The binder covers a largely helical surface on its target, a helix-turn-helix transcriptional regulator from Alphaproteobacteria. An N-terminal helix and a helix from much later in the chain together present a patch of leucine and methionine side chains, bordered by charged residues, a strand and a loop.

The target sequence, which may represent one domain of the protein, is: MLSEVADDLETILHAPSAQAASRTFFGMAERYGASYLQTRTYRRPEGALTSERHFSAGGVVLRIAPDCWPDSEAFRYVCFECNPLLDAIRQNRTLYRFEDFAPRRERRFGRYWDALSEARIASTLCSTSYGSSGKIASLHLGFATRDKDPSQTRALQMAGLLLTERLIELAEVDPPPPVQLTRRELDSLRLVAEGKTDWDVARILGISESTARFHIDNARRKLDAVSRAQAVAKIAHRGLL

The starting design is a 79-residue minibinder: MRAMRRFLERALEFMLERDMSPDEVLDALIEIIPEMPYELRRQFREVMYAIMAAADSDEYTDPIRDAARELKREDEAER

A model of the two together, with the target as the first chain:
């Protein structure tokens, strides 16, 4: 079991970029039933760790998820209204599962798991590595089923740890990635640059007004902009209009 | 740092002596992850990879021996 992933691990340990390493890892993990992945490389936020600060740290390297997931109310719920995984980072955990911080037997997490099911996440294997200067590399690997073969689980956990250790190594030698706006975030800001209201953006993109506002606010935070006008100026400066 | 490097080296020696299986050594390494200094990250990755790759090989002693010797060289260089 452990050796079945060795060739992919060698490729990961020599990958030229965080995205290449993450994609190689998912290709391997998909053979074992993985259906969801998110990798991030970011810096631990200054001060108390809140959902807002953790989200604003950005740094998504690769996300494999249903297309609607990042734009969904369910995503906003697990990120901002009920995010027990902040405790994993507060405790400097290296290997864990979402269940460790959101036990299914506790009724207060029923909505949490319902929300995750919209991303087809019924179980997870997670790893996090911690580098110099507050650098963090994380992996959330998701599965549509809850039962996993223990030896496959172990191999995936070890491979996941080596992935996040490689991501930290890559972050130590590379500059932080530039601002990474999602398609919806960029589309929404481009419409704001044209003078569109949240209502107009929602109608043009075929989403709710609250979802449009969410994308615009996310984009503003990722750009470290204090206003929508400043966010527009920053994407104009970067040539993203 | 020297104590952790010697722990990694000793784990590899237990595999070479057949006193611990690759799975048993990985279990031991997992237990020390919270205490692993980030300065040893390269050695940690190389040791983990060597152990995982060796699980398939009847002839794993050379790669594991090489990893143990590299740990010894690093320890001596710090003196």

All structures and outcomes described here are computed predictions, and real binding may differ. Each round mutates the working design, meaning the best binder so far, and is judged against it. At the outset, the binder's second helix lies against target Arg154, Met158 and Leu161, while its third reaches from target Glu165 across Leu162 to the N-terminal helix.

Round 1 introduces Asp27Glu and Arg41Phe, and predicted affinity is far lower. The variant has no reliable bound pose. In the starting design, binder Arg41 forms a salt bridge with target Glu165 and a hydrogen bond to the backbone of target Tyr130. Phenylalanine can do neither, making it a likelier cause than Asp27Glu, which keeps its charge.

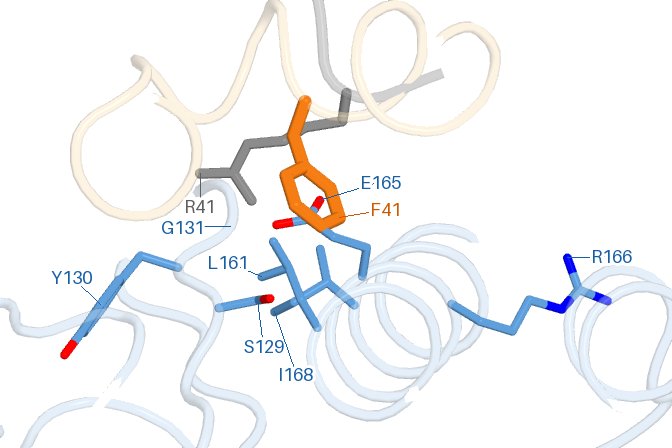
Arg41Phe overlaid on the earlier pose near target Tyr130 and Glu165, with the old side chain in gray, the new in orange and target residues in blue. Each close-up shows one of several predicted models, with close polar atoms joined by dashes; some don't hold up in repeat predictions, and the text doesn't count them.

Round 2 tests Phe7Leu and Glu31Asp, and predicted binding is essentially unchanged. Neither position makes steady contact with the target before or after mutation, which probably explains the indifference. A few packing contacts shift elsewhere, and the starting design is retained.

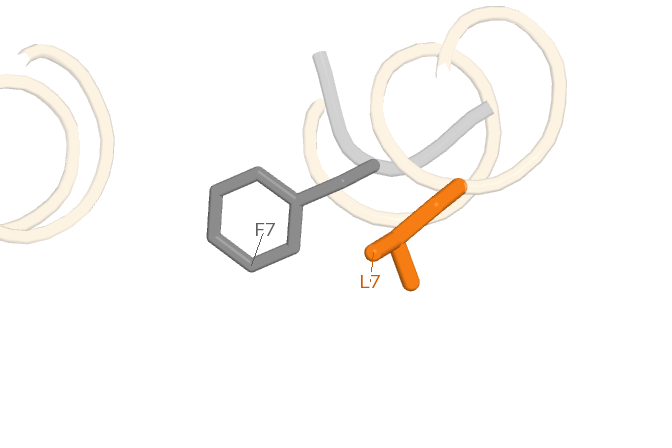
Phe7Leu, with the old binder overlaid on the new pose and no target residue close enough to draw.

In round 3, Asp23Met, Asp27Glu and Arg45Met are predicted to boost binding greatly. Binder residue 23 gives up a salt bridge and a hydrogen bond with target Arg154, and instead lies against target Leu2, Arg154 and Met158. Binder Glu27 preserves the other salt bridge to that arginine and also reaches target Met158. Binder Met45 loses the bridge to target Glu169 but nestles among target Leu13, Leu162, Glu165 and Arg166, while binder Arg42 gains a hydrogen bond to the backbone of target Leu13. Flexible nonpolar side chains seem to suit this hydrophobic patch better than charges do, although the individual contributions are not separated here. All three mutations enter the working design.

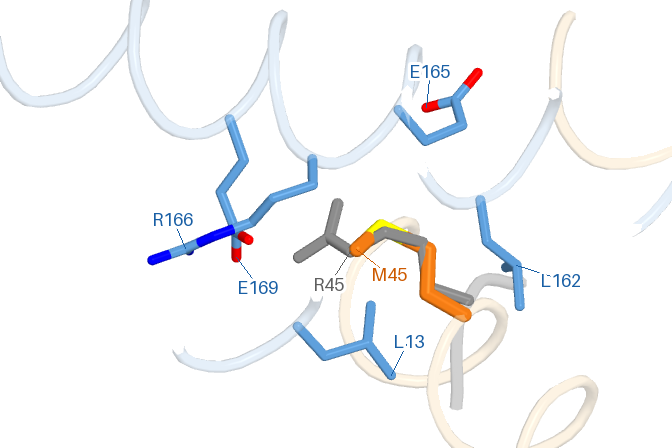
Arg45Met among target Leu13, Leu162, Glu165, Arg166 and Glu169.

Round 4 brings Ile30Thr and Tyr38Met, and predicted binding is improved. The smaller binder Thr30 still touches target Leu95 and Leu161 but loses Met158, which binder Met48 now contacts. Binder Met38 keeps the tyrosine's contact with target Glu172 and adds target Ile168, plausibly extending the nonpolar interface. Binder Pro34 also settles against target Thr94. Either mutation could be responsible, and both are carried forward.

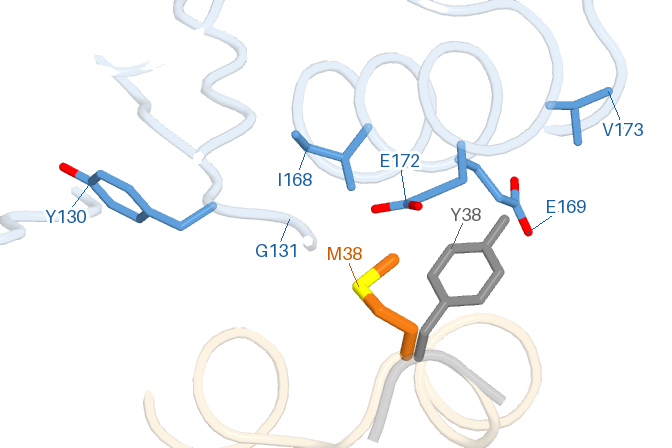
Tyr38Met near target Tyr130, Ile168 and Glu172.

With Arg41Asn, Met45Ile, Ala53Asp and Ala55Leu in round 5, the design is much less likely to bind, by the model. No dependable complex emerges, so any explanation rests on the earlier contacts. Asparagine cannot replace the salt bridge from binder Arg41 to target Glu165, and branched isoleucine may fit poorly against target Leu162. The other two mutations add charge and bulk beside the target's N-terminal helix.

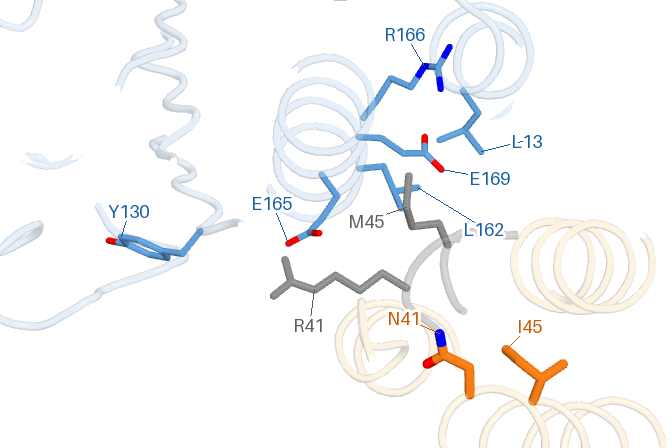
Met45Ile and Arg41Asn overlaid on the earlier pose near target Tyr130, Leu162 and Glu165.

Round 6 combines Glu27Pro, Arg42His, Glu46Val and Tyr49Val, and the predicted effect is strongly negative. The binder can no longer be placed with confidence. The mutations remove side chains that formed salt bridges with target Arg154 and Glu169 and a hydrogen bond with target Glu10. Proline may also distort the binder's second helix, so several causes are plausible.

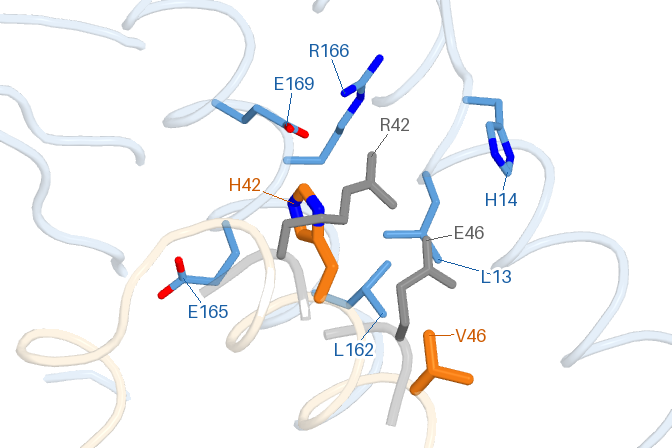
Arg42His and Glu46Val near target Leu13, His14, Arg166 and Glu169.

Round 7 pairs Pro34Met with Met36Phe, and predicted binding is sharply reduced. Binder Pro34 had rested on target Thr94, whereas binder Met36, in the adjoining loop, had no steady partner. The pair may disturb the turn between the two binding helices, but without a trustworthy pose this remains conjecture.

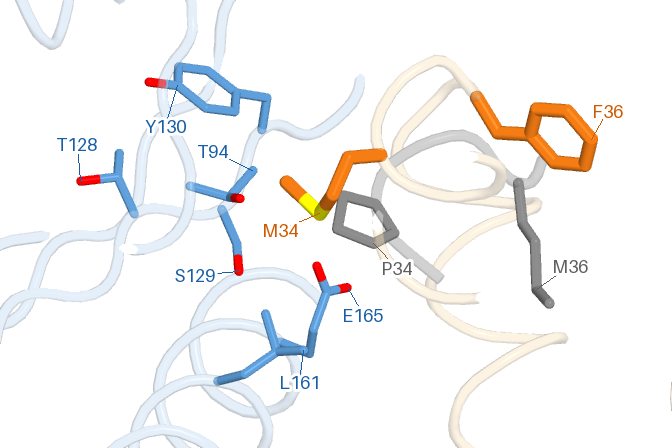
Pro34Met and Met36Phe overlaid on the earlier pose near target Thr94, Tyr130 and Leu161.

In round 8, Met23Arg, Glu39Pro, Glu59Gly and Lys72Glu give a far lower predicted affinity. The binding mode becomes uncertain. Of the four original residues, only binder Met23 touched the target steadily, and arginine there would put a positive charge beside target Arg154. Proline and glycine could additionally destabilize the binder's third and fourth helices.

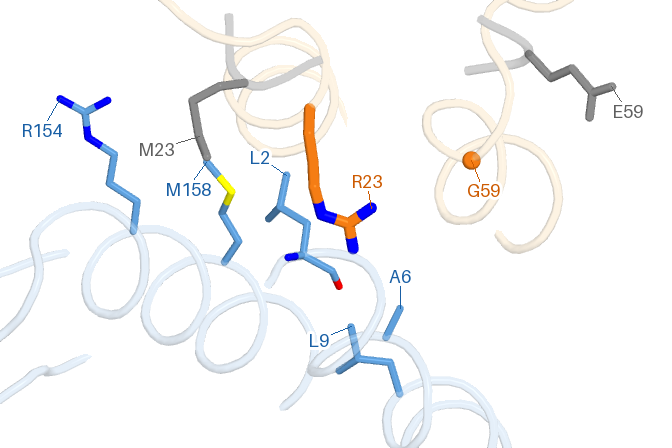
Met23Arg and Glu59Gly overlaid on the earlier pose, with target Leu2, Arg154 and Met158.

Round 9 tries Pro34Met with Met45Arg, a pair predicted to diminish binding severely. No reliable pose is found. The reversion returns a charge to the neighborhood of target Leu162, while the proline that met target Thr94 is again replaced. Pro34Met has now appeared in two large losses, though never alone.

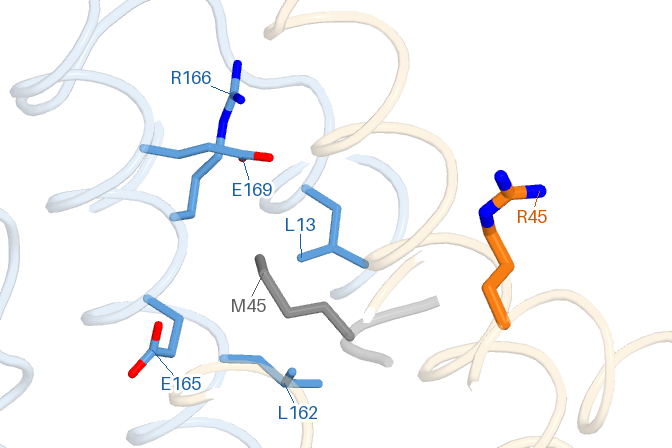
Met45Arg overlaid on the earlier pose near target Leu162, Arg166 and Glu169.

Round 10 makes Pro34Gln and Met52Phe, and predicted binding is greatly reduced. Binder Gln34 exchanges contact with target Thr94 for hydrogen bonds to target Glu165 and the Tyr130 backbone. Binder Phe52 keeps the methionine's packing partners and adds target Leu162, but its backbone hydrogen bond with target Ser3 disappears, as does the contact between binder Met48 and target Met158. These mixed changes do not readily explain so large a loss; the proline may matter for local shape.

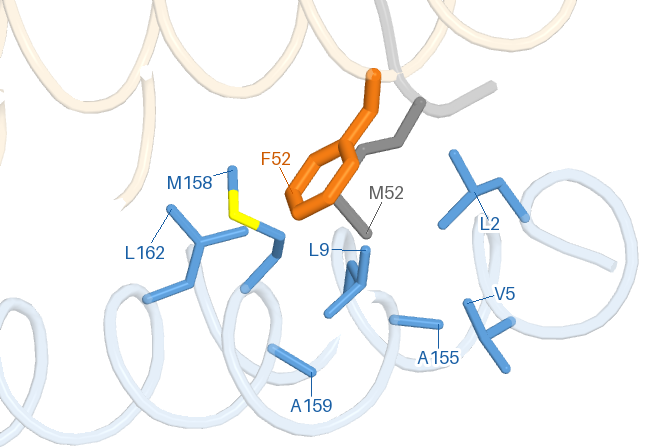
Met52Phe among target Leu2, Leu9, Met158 and Leu162.

For Leu26Ala, Thr30Met, Ile33Val and Tyr49Leu in round 11, the predicted effect is large and negative. Binder Ala26 no longer reaches target Leu2, and binder Leu49 retains the tyrosine's packing but cannot hydrogen bond to target Glu10. Binder Met30 gains target Met158, while binder Met45 loses target Arg166. Thinner hydrophobic coverage of target Leu2 is one reasonable explanation.

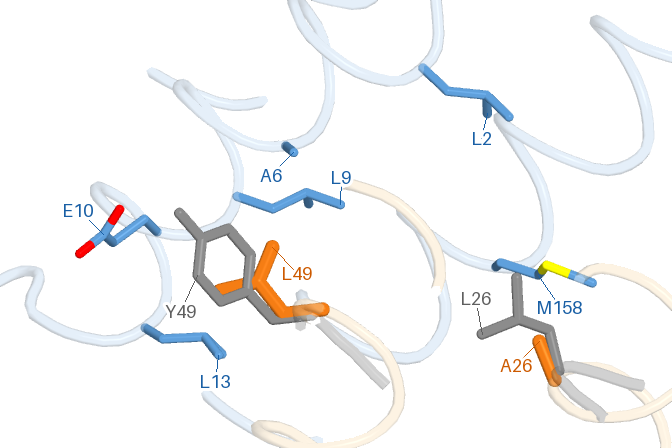
Tyr49Leu and Leu26Ala with target Leu2, Leu9, Glu10 and Met158.

Round 12 introduces Met45Asn, Ala53Leu and Ala55Leu, leaving the design far less likely to bind, by the model. Its position on the target is unresolved. Short, polar asparagine is probably a poor substitute for methionine against target Leu162, and the two leucines may crowd target Leu2, Ser3 and Ala6, where the alanines had fitted.

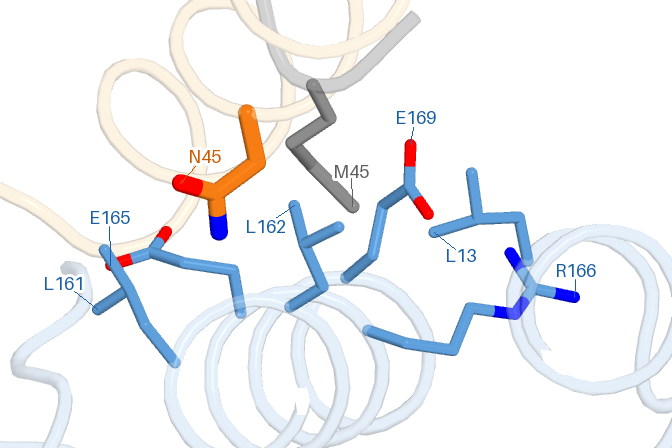
Met45Asn overlaid on the earlier pose near target Leu162, Glu165 and Arg166.

Leu26Gly and Asp56Glu follow in round 13, and predicted affinity is much lower. No convincing complex forms in the model. Glycine removes the side chain that covered target Leu2 and Met158 and tends to loosen a helix. Lengthening binder Asp56 may also upset its hydrogen bond to target Ser3.

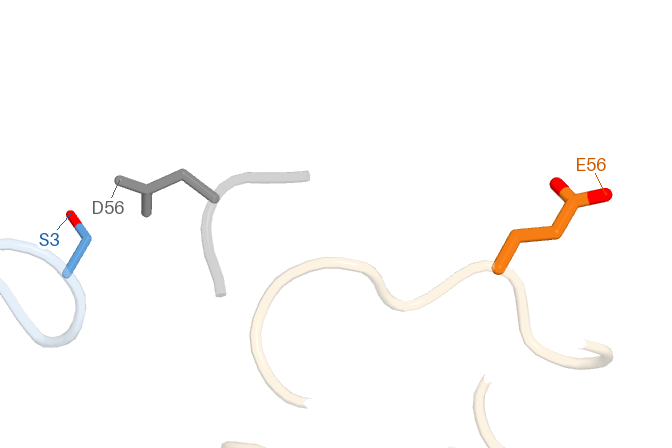
Asp56Glu overlaid on the earlier pose beside target Ser3.

Round 14 tests Thr30Leu, Glu46Arg and Met48Ile, which are predicted to diminish binding greatly. Binder Leu30 gains target Met158 as binder Ile48 loses it, and binder Arg46 only grazes target Leu13 and His14. Elsewhere, binder Met38 leaves target Ile168 and binder Arg42 loses its hydrogen bond to target Leu13. Added packing near the center may therefore come at the expense of the edges.

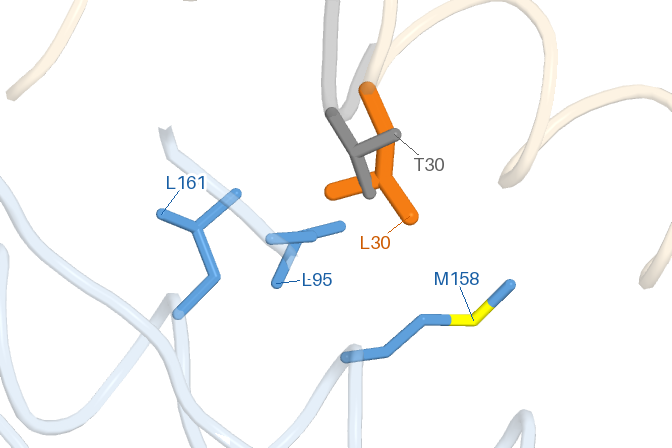
Thr30Leu near target Leu95, Met158 and Leu161.

In round 15, the mutations are Arg10Glu and Met45Arg, and predicted binding is reduced. Binder residue 10 has no steady target contact, so this is the clearest comparison at position 45. The arginine recovers its salt bridge with target Glu169, yet binder Arg42 loses both its packing and its hydrogen bond with target Leu13. Methionine appears preferable, perhaps because it avoids another positive charge near binder Arg42 and target Arg166.

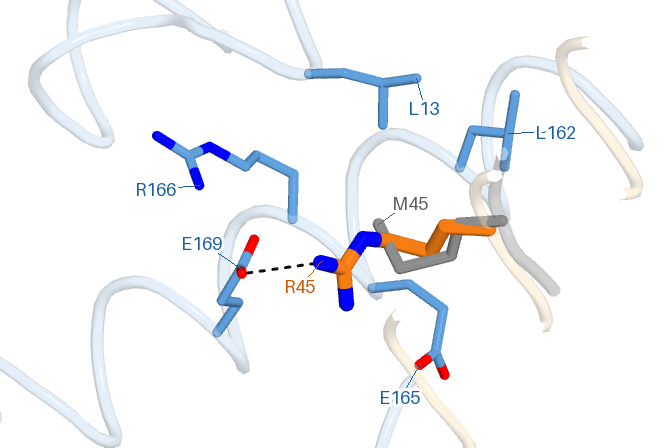
Met45Arg among target Leu13, Leu162, Glu165, Arg166 and Glu169.

Round 17 is preceded by nothing new in the working design, as round 16, with Arg42Ala and Tyr49Phe, has a strongly negative predicted effect. The variant lacks a well-defined pose. Alanine removes the side chain that linked target Glu169 and the backbone of target Leu13, while phenylalanine lacks the hydroxyl that bonded to target Glu10. Losing polar anchors is the likely cause, though this round cannot apportion it.

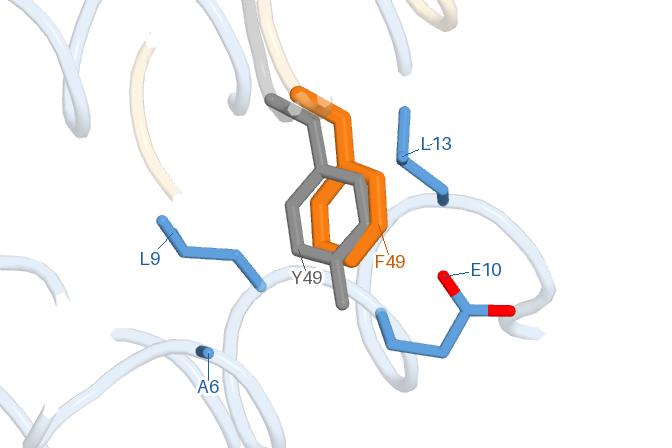
Tyr49Phe beside target Ala6, Leu9, Glu10 and Leu13.

With Met23Tyr, Met45Leu, Glu46Gly and Met52Leu in round 17, predicted affinity is far lower. Binder Tyr23 touches target Ala155 in place of Met158, and binder Leu45 loses target Leu162, although binder Leu52 picks it up. Contacts from binder Leu26 to target Leu2 and from binder Pro34 to target Thr94 also vanish. Hydrophobic character alone seems insufficient without the appropriate shape, and glycine may weaken the binder's third helix.

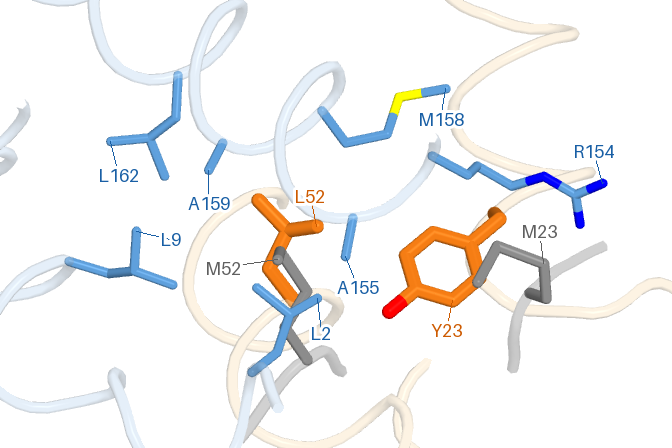
Met52Leu and Met23Tyr with target Leu2, Ala155, Met158 and Leu162.

Round 18 combines Arg18Glu, Glu31Asp, Tyr49Val and Met52Phe, and predicted affinity is higher. Binder Phe52 keeps target Leu2, Leu9 and Met158, adds target Val5, Ala6 and Leu162, and preserves the backbone hydrogen bond with target Ser3. Binder Val49 gives up target Ala6 and the hydrogen bond to Glu10 but still lies against target Leu9, Glu10 and Leu13. Binder residues 18 and 31 make no steady contact. Tyr49Val and Met52Phe each appeared in an earlier losing combination, so either their companions caused those losses or the smaller valine makes room for the ring. All four mutations are kept.

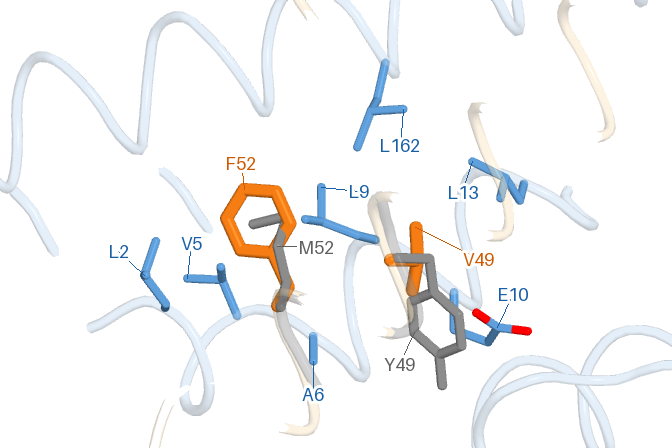
Met52Phe and Tyr49Val near target Val5, Ala6, Leu9 and Leu162, with the old binder overlaid on the new pose.

The design from round 18 is the best overall, with a confidently modelled interface and far higher predicted affinity than the start. It carries Arg18Glu, Asp23Met, Asp27Glu, Ile30Thr, Glu31Asp, Tyr38Met, Arg45Met, Tyr49Val and Met52Phe.

Its sequence is: MRAMRRFLERALEFMLEEDMSPMEVLEALTDIIPEMPMELRRQFMEVMVAIFAAADSDEYTDPIRDAARELKREDEAER

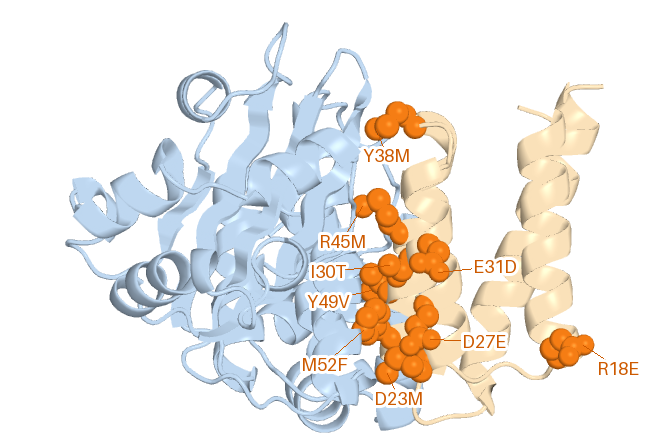
The whole final complex, with the target in pale blue, the binder in pale orange and side chains that differ from the start as orange spheres.

Against this target, the predictions favor close nonpolar coverage of target Leu2, Leu9, Leu13, Met158 and Leu162. The binder supplies it with flexible methionines at positions 23, 45 and 48, leucine at 26, and an aromatic ring at 52 paired with a small valine at 49. Binder Thr30, Pro34 and Met38 extend the contact toward target Leu161, Thr94 and Ile168. Around this core, the favored designs keep polar anchors: binder Glu27 to target Arg154, binder Arg41 to target Glu165 and Tyr130, binder Arg42 to target Glu169 and Leu13, and binder Asp56 to target Ser3.

The predictions disfavor charged or polar residues at binder positions 23 and 45, shortening Leu26, replacing Pro34 or either anchoring arginine, and introducing proline or glycine within the binding helices. Because every round changes several residues, these preferences are inferences from combinations, and a side chain is best judged together with its neighbors.